The site on this bacterial arsenate reductase posed a problem of mixed chemistry. One side was rich in arginine and lysine, among small polar side chains. The other placed alanine, glycine and proline between two glutamates, so a binder had to meet positive charge, negative charge and a small nonpolar surface at once.

Target sequence: MTATIWHNPKCSTSRKVLATLREGGETPEVIDYLRDPPTRSAIMALVTEAGLTLRAALREAGTPYAELGLADPTLSDAQLLDAIEAHPILLNRPFVRTERGTRLCRPAEVVREIMANPPAPEAQPS

Starting minibinder, 66 residues: GPPPMSDAEDDEFKTLPEALQFIRWLILAAERDPDKRLVVVLYREGDVFVVIYAFYTEEELRRILQ

Modelled complex:
């Protein structure tokens, strides 16, 4: 199965999702979106495929979101895309695309929905 | 059951100024939601600076601090 992850190696959630994909036998293409940012059209494709608005795909915590005034609901998608192009950290992570769909994998367990052979989930406390 | 207390995330930074800027951004996000309490830990691990952080409700934080 072909899988792609838009990965932030500094982020624990992103690392957990990548590990889950590999434990399930996937060999995902790993895109470091902070070093190799997706184009505007690629961002919109990910967001649309995941069933999100562009605003829902923004990352507030740990980014310049507040300083850039991005909470303003009158901002257009074009203006939000301009901000993401200038500051790729504003794109939430990780997005994962497989033959089964595309998801923003937050929490990390969401990735299981689009895997052919998800590994057994971590044991829950009894 | 109780809200998960394991919602903490971490990020790693090569330099202290990068870690401090990240923390500044966390504080600004917390200011937008007065019902949330930010908990942040900054420490050095070898050659990197690690920021561990979570946003809790007051209720969640009280459970952690019992």
């Amino acid at each position: 199965m072909t899988a792609t992850i838009w990965h932030n190696p500094k982020c624990s959630t992103s690392r957990k999702v990548l590990a889950t994909l590999r434990e399930g036998g996937e060999t995902p293409e790993v895109i470091d979106y902070l070093r190799d940012p997706p184009t505007r059209s690629a961002i919109m494709a990910l967001v649309t495929e995941a069933g999100l608005t562009l605003r829902a795909a923004l990352r507030e915590a740990g980014t310049p979101y507040a300083e850039l005034g991005l909470a303003d609901p009158t901002l257009s998608d074009a203006q939000l895309l301009d901000a993401i192009e200038a500051h790729p950290i504003l794109l939430n992570r990780p997005f994962v695309r497989t033959e089964r769909g595309t998801r923003l994998c937050r929490p990390a367990e969401v990735v299981r929905e689009i895997m052919a052979n998800p590994p057994a989930p971590e044991a829950q406390p009894s | 059951g109780p809200p998960p207390m394991s919602d903490a995330e971490d990020d790693e930074f090569k330099t202290l100024p990068e870690a401090l800027q990240f923390i500044r951004w966390l504080i600004l996000a917390a200011e937008r939601d007065p019902d949330k309490r930010l908990v942040v830990v900054l420490y050095r691990e070898g050659d990197v600076f690690v920021v561990i952080y979570a946003f809790y409700t007051e209720e969640e934080l009280r459970r952690i601090l019992q």

Every structure and every change in binding described here was computed, and none was measured at the bench. In the starting model, the binder's first strand faced the basic side, while its first helix and third strand met the stretch from target Glu60 to Glu67. Each mutant was built on the baseline, meaning the best design so far, and compared with it.

## Mutant 1: W25E

W25E, in the binder's first helix, was predicted to destabilize the complex. Trp25 had lain against target Gly62, Thr63 and Pro64 and formed a hydrogen bond with Glu67. The mutant could not be placed reliably, but glutamate lacks both the broad ring and the hydrogen-bond donor of tryptophan, which probably explained the loss.

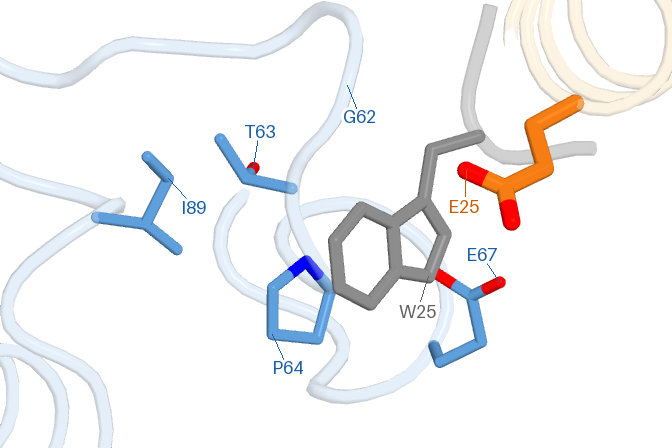
W25E beside target Gly62, Thr63, Pro64 and Glu67, with the old side chain in gray, the new one in orange and target residues in blue. In every panel, a dashed line is a polar contact in that particular model; the discussion ignores those that don't recur across predictions.

## Mutant 2: W25I

W25I gave a large predicted loss. No dependable model showed what replaced the tryptophan's contacts with target Gly62 to Pro64 and Glu67. Isoleucine is nonpolar, but it is short and branched, and its side chain cannot form hydrogen bonds. Hydrophobicity alone was apparently not enough here.

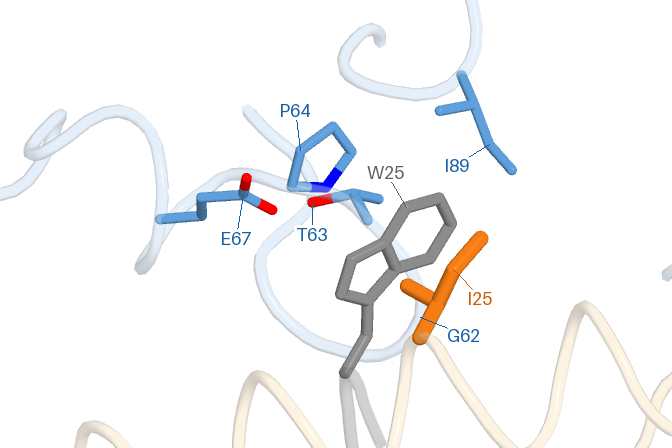
W25I with target Gly62, Thr63, Pro64 and Glu67.

## Mutant 3: F55V

In the third strand, F55V brought a predicted loss. Binder Phe55 had rested on target Ala61, and the mutant's position on the target was uncertain. Valine may have been too short to reach the alanine's methyl group.

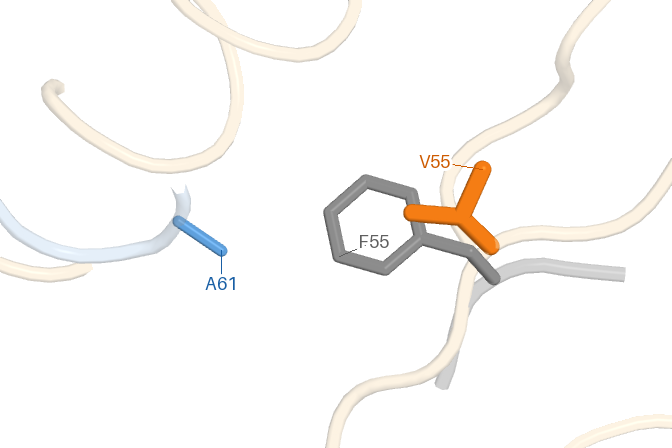
F55V next to target Ala61.

## Mutant 4: L26K

The helix mutation L26K was predicted to destabilize the complex, so the starting design remained the baseline. Binder Leu26 had also touched target Ala61. Although the lysine's contacts could not be established, a long, charged side chain would plausibly fit poorly against this small nonpolar patch.

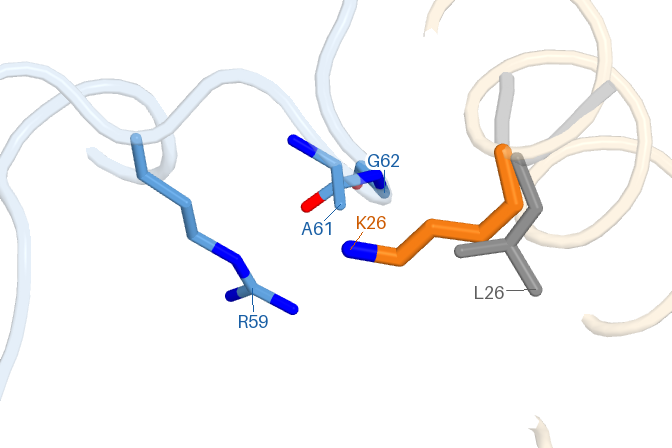
L26K laid onto the baseline's pose, with target Arg59, Ala61 and Gly62.

## Mutant 5: K14D+F22Y

K14D+F22Y produced a predicted gain and became the baseline. In a binder loop, Lys14 had made no steady contact, whereas Asp14 grazed target Lys10. In the helix, Tyr22 kept the phenylalanine's packing against target Gly62 and added a hydrogen bond to Arg59. Elsewhere, binder Asp11 gained a salt bridge with target Arg93, and binder Tyr53 settled against target Ala61 as binder Ala29 lost touch with it.

Both reversing a positive charge near a basic surface and adding a hydroxyl near an arginine could have helped, but their effects could not be separated.

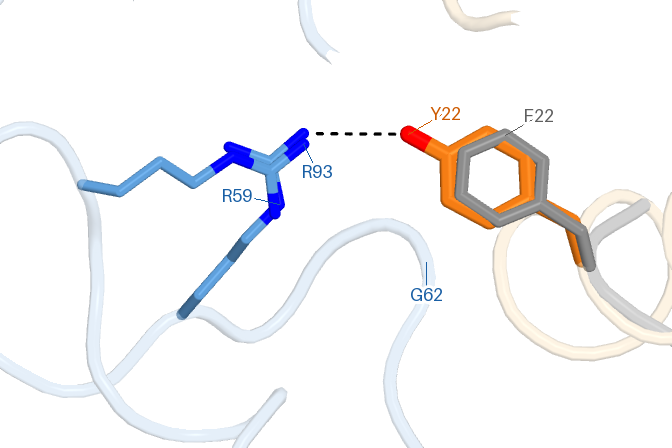
F22Y with target Arg59, Gly62 and Arg93.

## Mutant 6: D11Y+L26N

D11Y+L26N left predicted binding about the same and was not carried forward. In the first strand, Tyr11 exchanged the aspartate's salt bridge with target Arg93 for a hydrogen bond to Asn8 and packing against Asn8, Lys10, Cys11 and Arg93. In the helix, Asn26 replaced the leucine's contacts with target Ala61 and Gly62 with a hydrogen bond to the Gly62 backbone.

Binder Asp10 also gained packing against target Ser12. However, binder Tyr22 lost its hydrogen bond to target Arg59, and binder Arg32 and Tyr53 lost their packing against target Glu60 and Ala61, respectively. These changes may have canceled out.

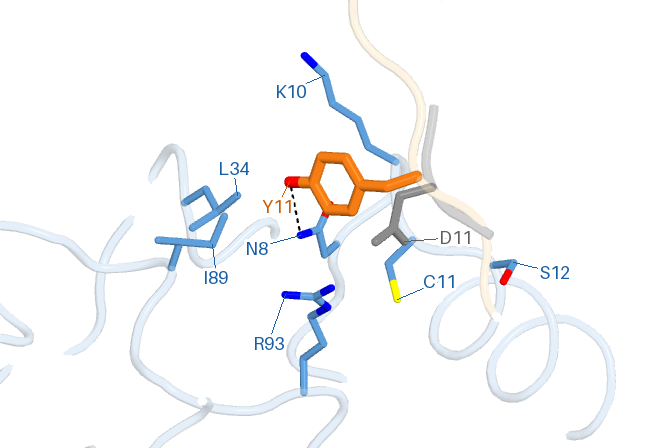
D11Y among target Asn8, Lys10, Cys11 and Arg93.

## Mutant 7: E9M+R24K

A predicted loss followed from E9M+R24K. In the first strand, Glu9 had formed a hydrogen bond with target Thr13 and a salt bridge with Arg106, while the helix's Arg24 only brushed target Glu67 in this baseline. The mutant had no trustworthy bound arrangement. Methionine was the likelier cause, since it removed a paired charge while lysine conserved one, though neither mutation was tested alone.

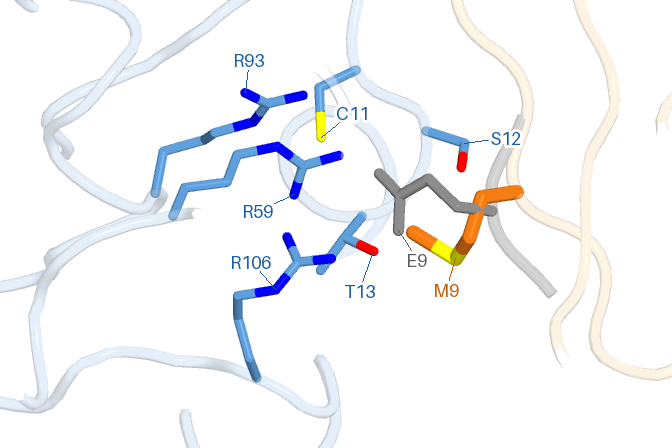
E9M with target Thr13, Arg59, Arg93 and Arg106.

## Mutant 8: W25E

Repeated on the baseline carrying K14D+F22Y, W25E was predicted to destabilize the complex severely. The tryptophan had still covered target Gly62, Thr63 and Pro64 and bonded to Glu67, and without it the binder's placement was again unclear. The changes elsewhere evidently did not make up for those contacts.

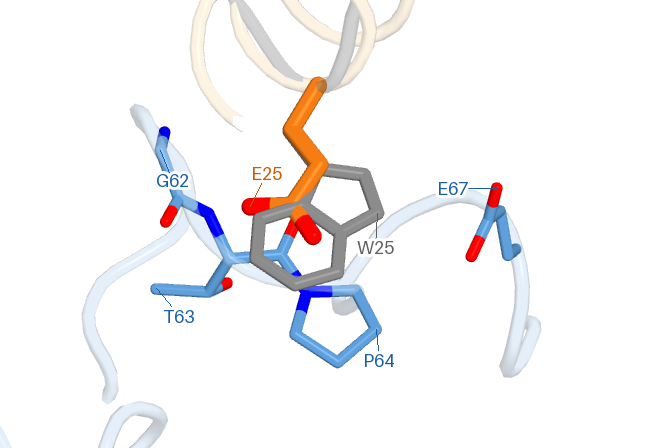
W25E laid onto the baseline's pose, with target Gly62, Thr63, Pro64 and Glu67.

## Mutant 9: L26Y

L26Y caused a large predicted loss. Leucine had fitted against target Ala61 and Gly62, and no reliable model emerged for tyrosine. With lysine also unfavorable and the compact asparagine tolerated in a double mutant, the results suggested limited room for long or bulky side chains at binder position 26.

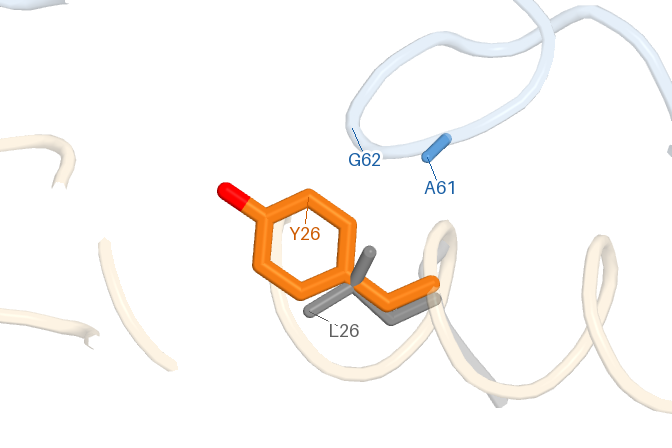
L26Y beside target Ala61 and Gly62.

## Mutant 10: E18R

E18R, in the first helix, was predicted to destabilize the complex. Binder Glu18 had no steady partner on the target and the mutant's pose was uncertain, so contacts did not explain the result. Added positive charge near target Lys10 was one possible cause.

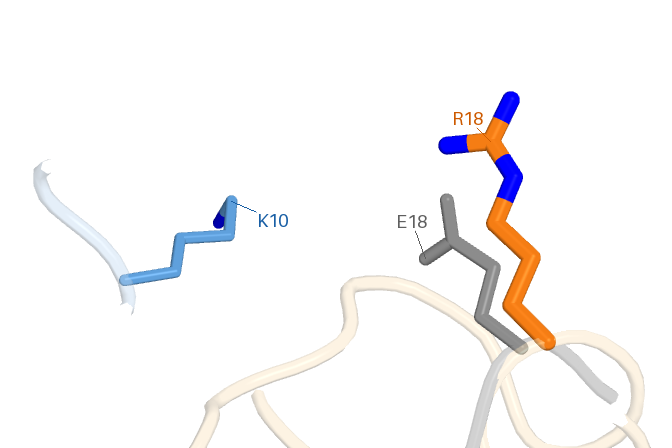
E18R with target Lys10.

## Mutant 11: W25Q

With W25Q, the predicted loss was large. Glutamine could in principle donate a hydrogen bond to target Glu67, as tryptophan had, but the model was too uncertain to show one. Like glutamate and isoleucine, it lacked a wide, flat ring to spread over target Gly62, Thr63 and Pro64, which seemed to be their shared shortcoming.

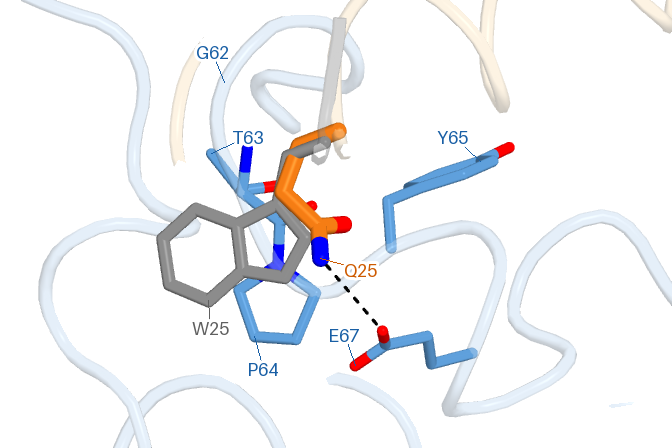
W25Q with target Gly62, Thr63, Pro64 and Glu67.

## Mutant 12: E9Y

E9Y led to a predicted loss. It removed the carboxylate that had engaged target Thr13 and Arg106, and the tyrosine's own contacts remained unresolved. Alongside the earlier methionine mutant, this suggested that the arginine-rich surroundings favored a negative charge over a larger, neutral side chain, even one able to form hydrogen bonds.

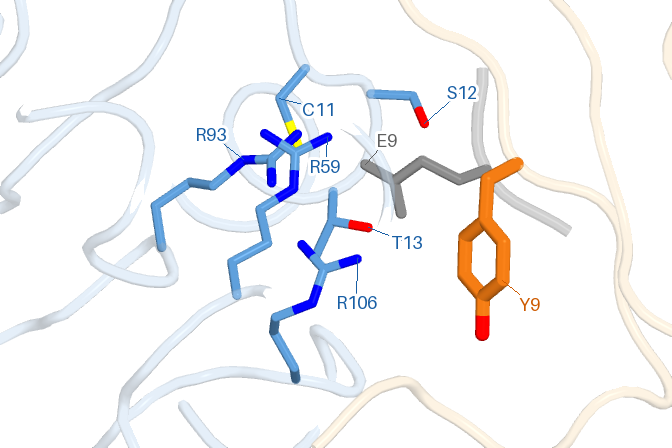
E9Y among target Thr13, Arg59, Arg93 and Arg106.

## Mutant 13: W25S+R32D

W25S+R32D was predicted to destabilize the complex greatly. Serine removed the ring that had covered target Gly62 to Pro64. Farther along the helix, Arg32 had lain against target Glu60 and Ala66 and formed a salt bridge with Glu60, which aspartate would be expected to repel. Without a credible bound model or either single mutant, the loss could not be divided between the two.

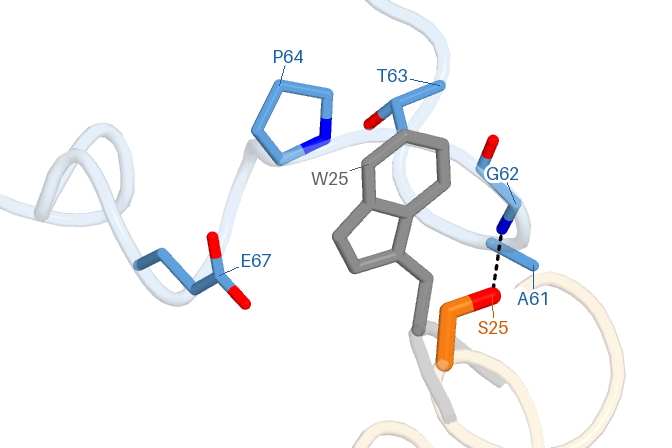
W25S with target Gly62, Thr63, Pro64 and Glu67.

## Mutant 14: A29K+R32W

The helix pair A29K+R32W gave a large predicted loss. Binder Ala29 and Arg32 had both touched target Glu60, and the mutant could not be positioned with confidence. Lysine may have crowded a space suited to alanine, while tryptophan could not preserve the arginine's salt bridge. Either or both could have been responsible.

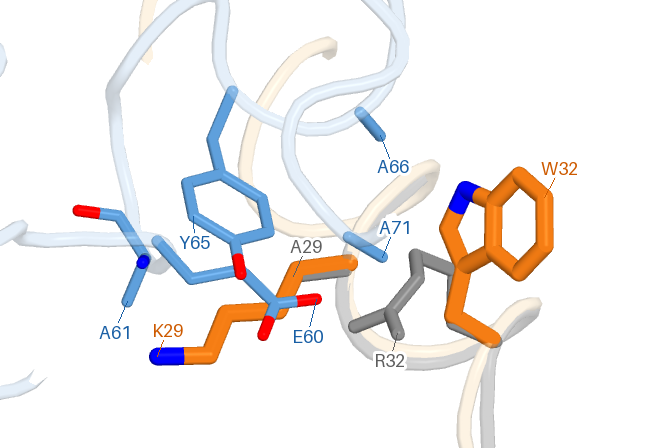
A29K+R32W laid onto the baseline's pose, with target Glu60, Ala61, Tyr65 and Ala66.

## Mutant 15: R32M

R32M on its own resulted in a predicted loss. Met32 packed against target Tyr65 and Ala66 but gave up the arginine's packing and salt bridge with Glu60. Binder Ala29 also lost contact with that glutamate, and binder Tyr53 lost a hydrogen bond to target Arg59. Nonpolar contact appeared to be a poor substitute for the charge pair.

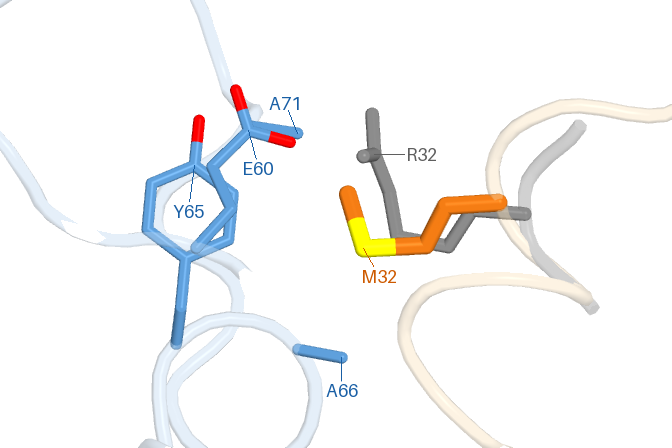
R32M beside target Glu60, Tyr65 and Ala66.

## Mutant 16: D11Q

D11Q was predicted to stabilize the complex and joined K14D+F22Y in the baseline. Binder Asp11 had formed a salt bridge with target Arg93. Gln11 held that arginine through a hydrogen bond, made another to the backbone of target Lys10, and lay against Lys10 and Cys11. Its strand neighbors Asp10 and Glu12 gained packing against target Ser12 and Lys10, respectively, although binder Tyr53 left target Ala61.

Glutamine is longer than aspartate, and its amide both donates and accepts hydrogen bonds. That probably let it connect the arginine and the backbone in a way a carboxylate could not.

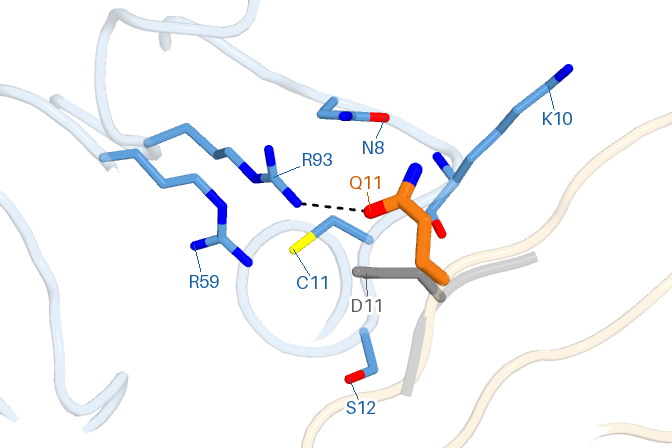
D11Q with target Lys10, Cys11 and Arg93.

## Mutant 17: S6P+Y22F

S6P+Y22F yielded a predicted gain, and both mutations were kept. Neither serine nor proline at binder loop position 6 made steady contact with the target. Restoring Phe22 preserved the packing against target Gly62 but removed the hydrogen bond to Arg59, so the contacts offered no clear explanation. Proline may have stiffened the loop, though its effect was not isolated. The tyrosine hydroxyl, at least, seemed dispensable.

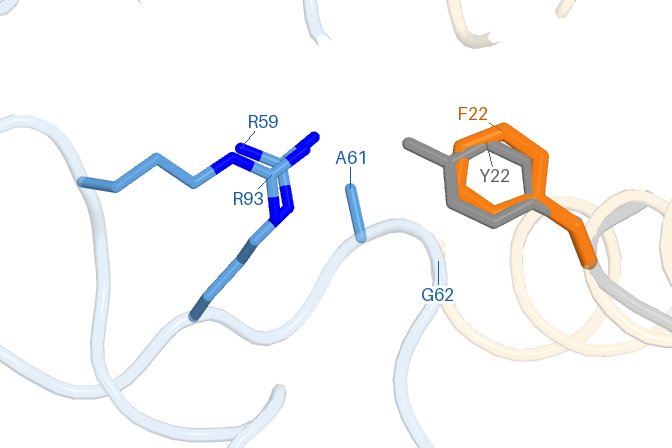
Y22F with target Arg59, Ala61 and Gly62.

## Mutant 18: I52R

I52R, in the third strand, was predicted to stabilize the complex and was retained. Neither side chain touched the target steadily, and binder Asp10 lost its packing against target Ser12 and its salt bridge with Arg15. These changes did not account for the gain, which may have arisen indirectly through the binder's own structure.

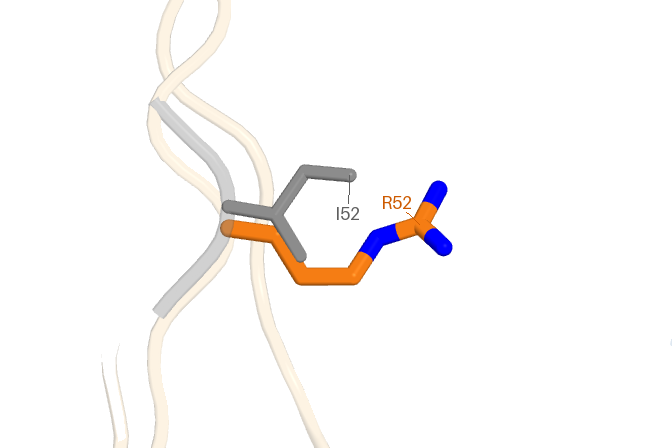
I52R, with no target residue close enough to be drawn.

## The resulting design

The best design carried S6P+D11Q+K14D+I52R, with position 22 back at its original phenylalanine. It showed a large predicted gain over the start, and its interface was modelled with confidence.

Final sequence: GPPPMPDAEDQEFDTLPEALQFIRWLILAAERDPDKRLVVVLYREGDVFVVRYAFYTEEELRRILQ

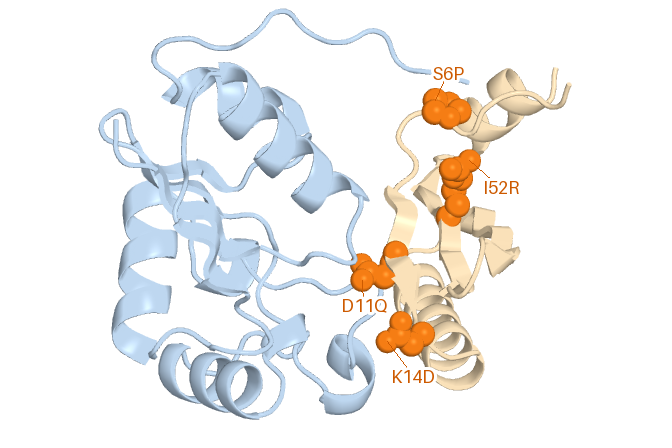
The whole final complex, with the target in pale blue, the binder in pale orange and side chains that differ from the start as orange spheres.

On the target's basic side, the predictions favored a polar, largely acidic strand. Binder Glu9 formed salt bridges with target Arg59 and Arg106 and a hydrogen bond with Thr13. Binder Asp10 and Glu12 paired their backbones with those of target Ser12 and Lys10, while binder Glu12 and the loop's Asp14 formed salt bridges with target Arg15 and Lys10, respectively. At binder position 11, a neutral amide that reached the target backbone was preferred to another acid.

On the other side, the predictions most consistently favored tryptophan at binder position 25, covering target Gly62 to Pro64 and bonding to Glu67. Binder Phe22, Leu26 and Phe55 supplied nonpolar contact around target Ala61 and Gly62, and binder Tyr53 bonded to target Arg59. The target's flanking Glu67 and Glu60 were met by binder Arg24 and Arg32, respectively, with binder Leu28 and the small Ala29 packed alongside.

The changes to avoid, by these predictions, were replacing Trp25, shrinking Phe55, putting a long or bulky residue at position 26, removing the charge of Glu9 or Arg32, and making position 18 positive. The favored binder placed aromatic and aliphatic side chains over the target's small nonpolar residues, with complementary charges on either side.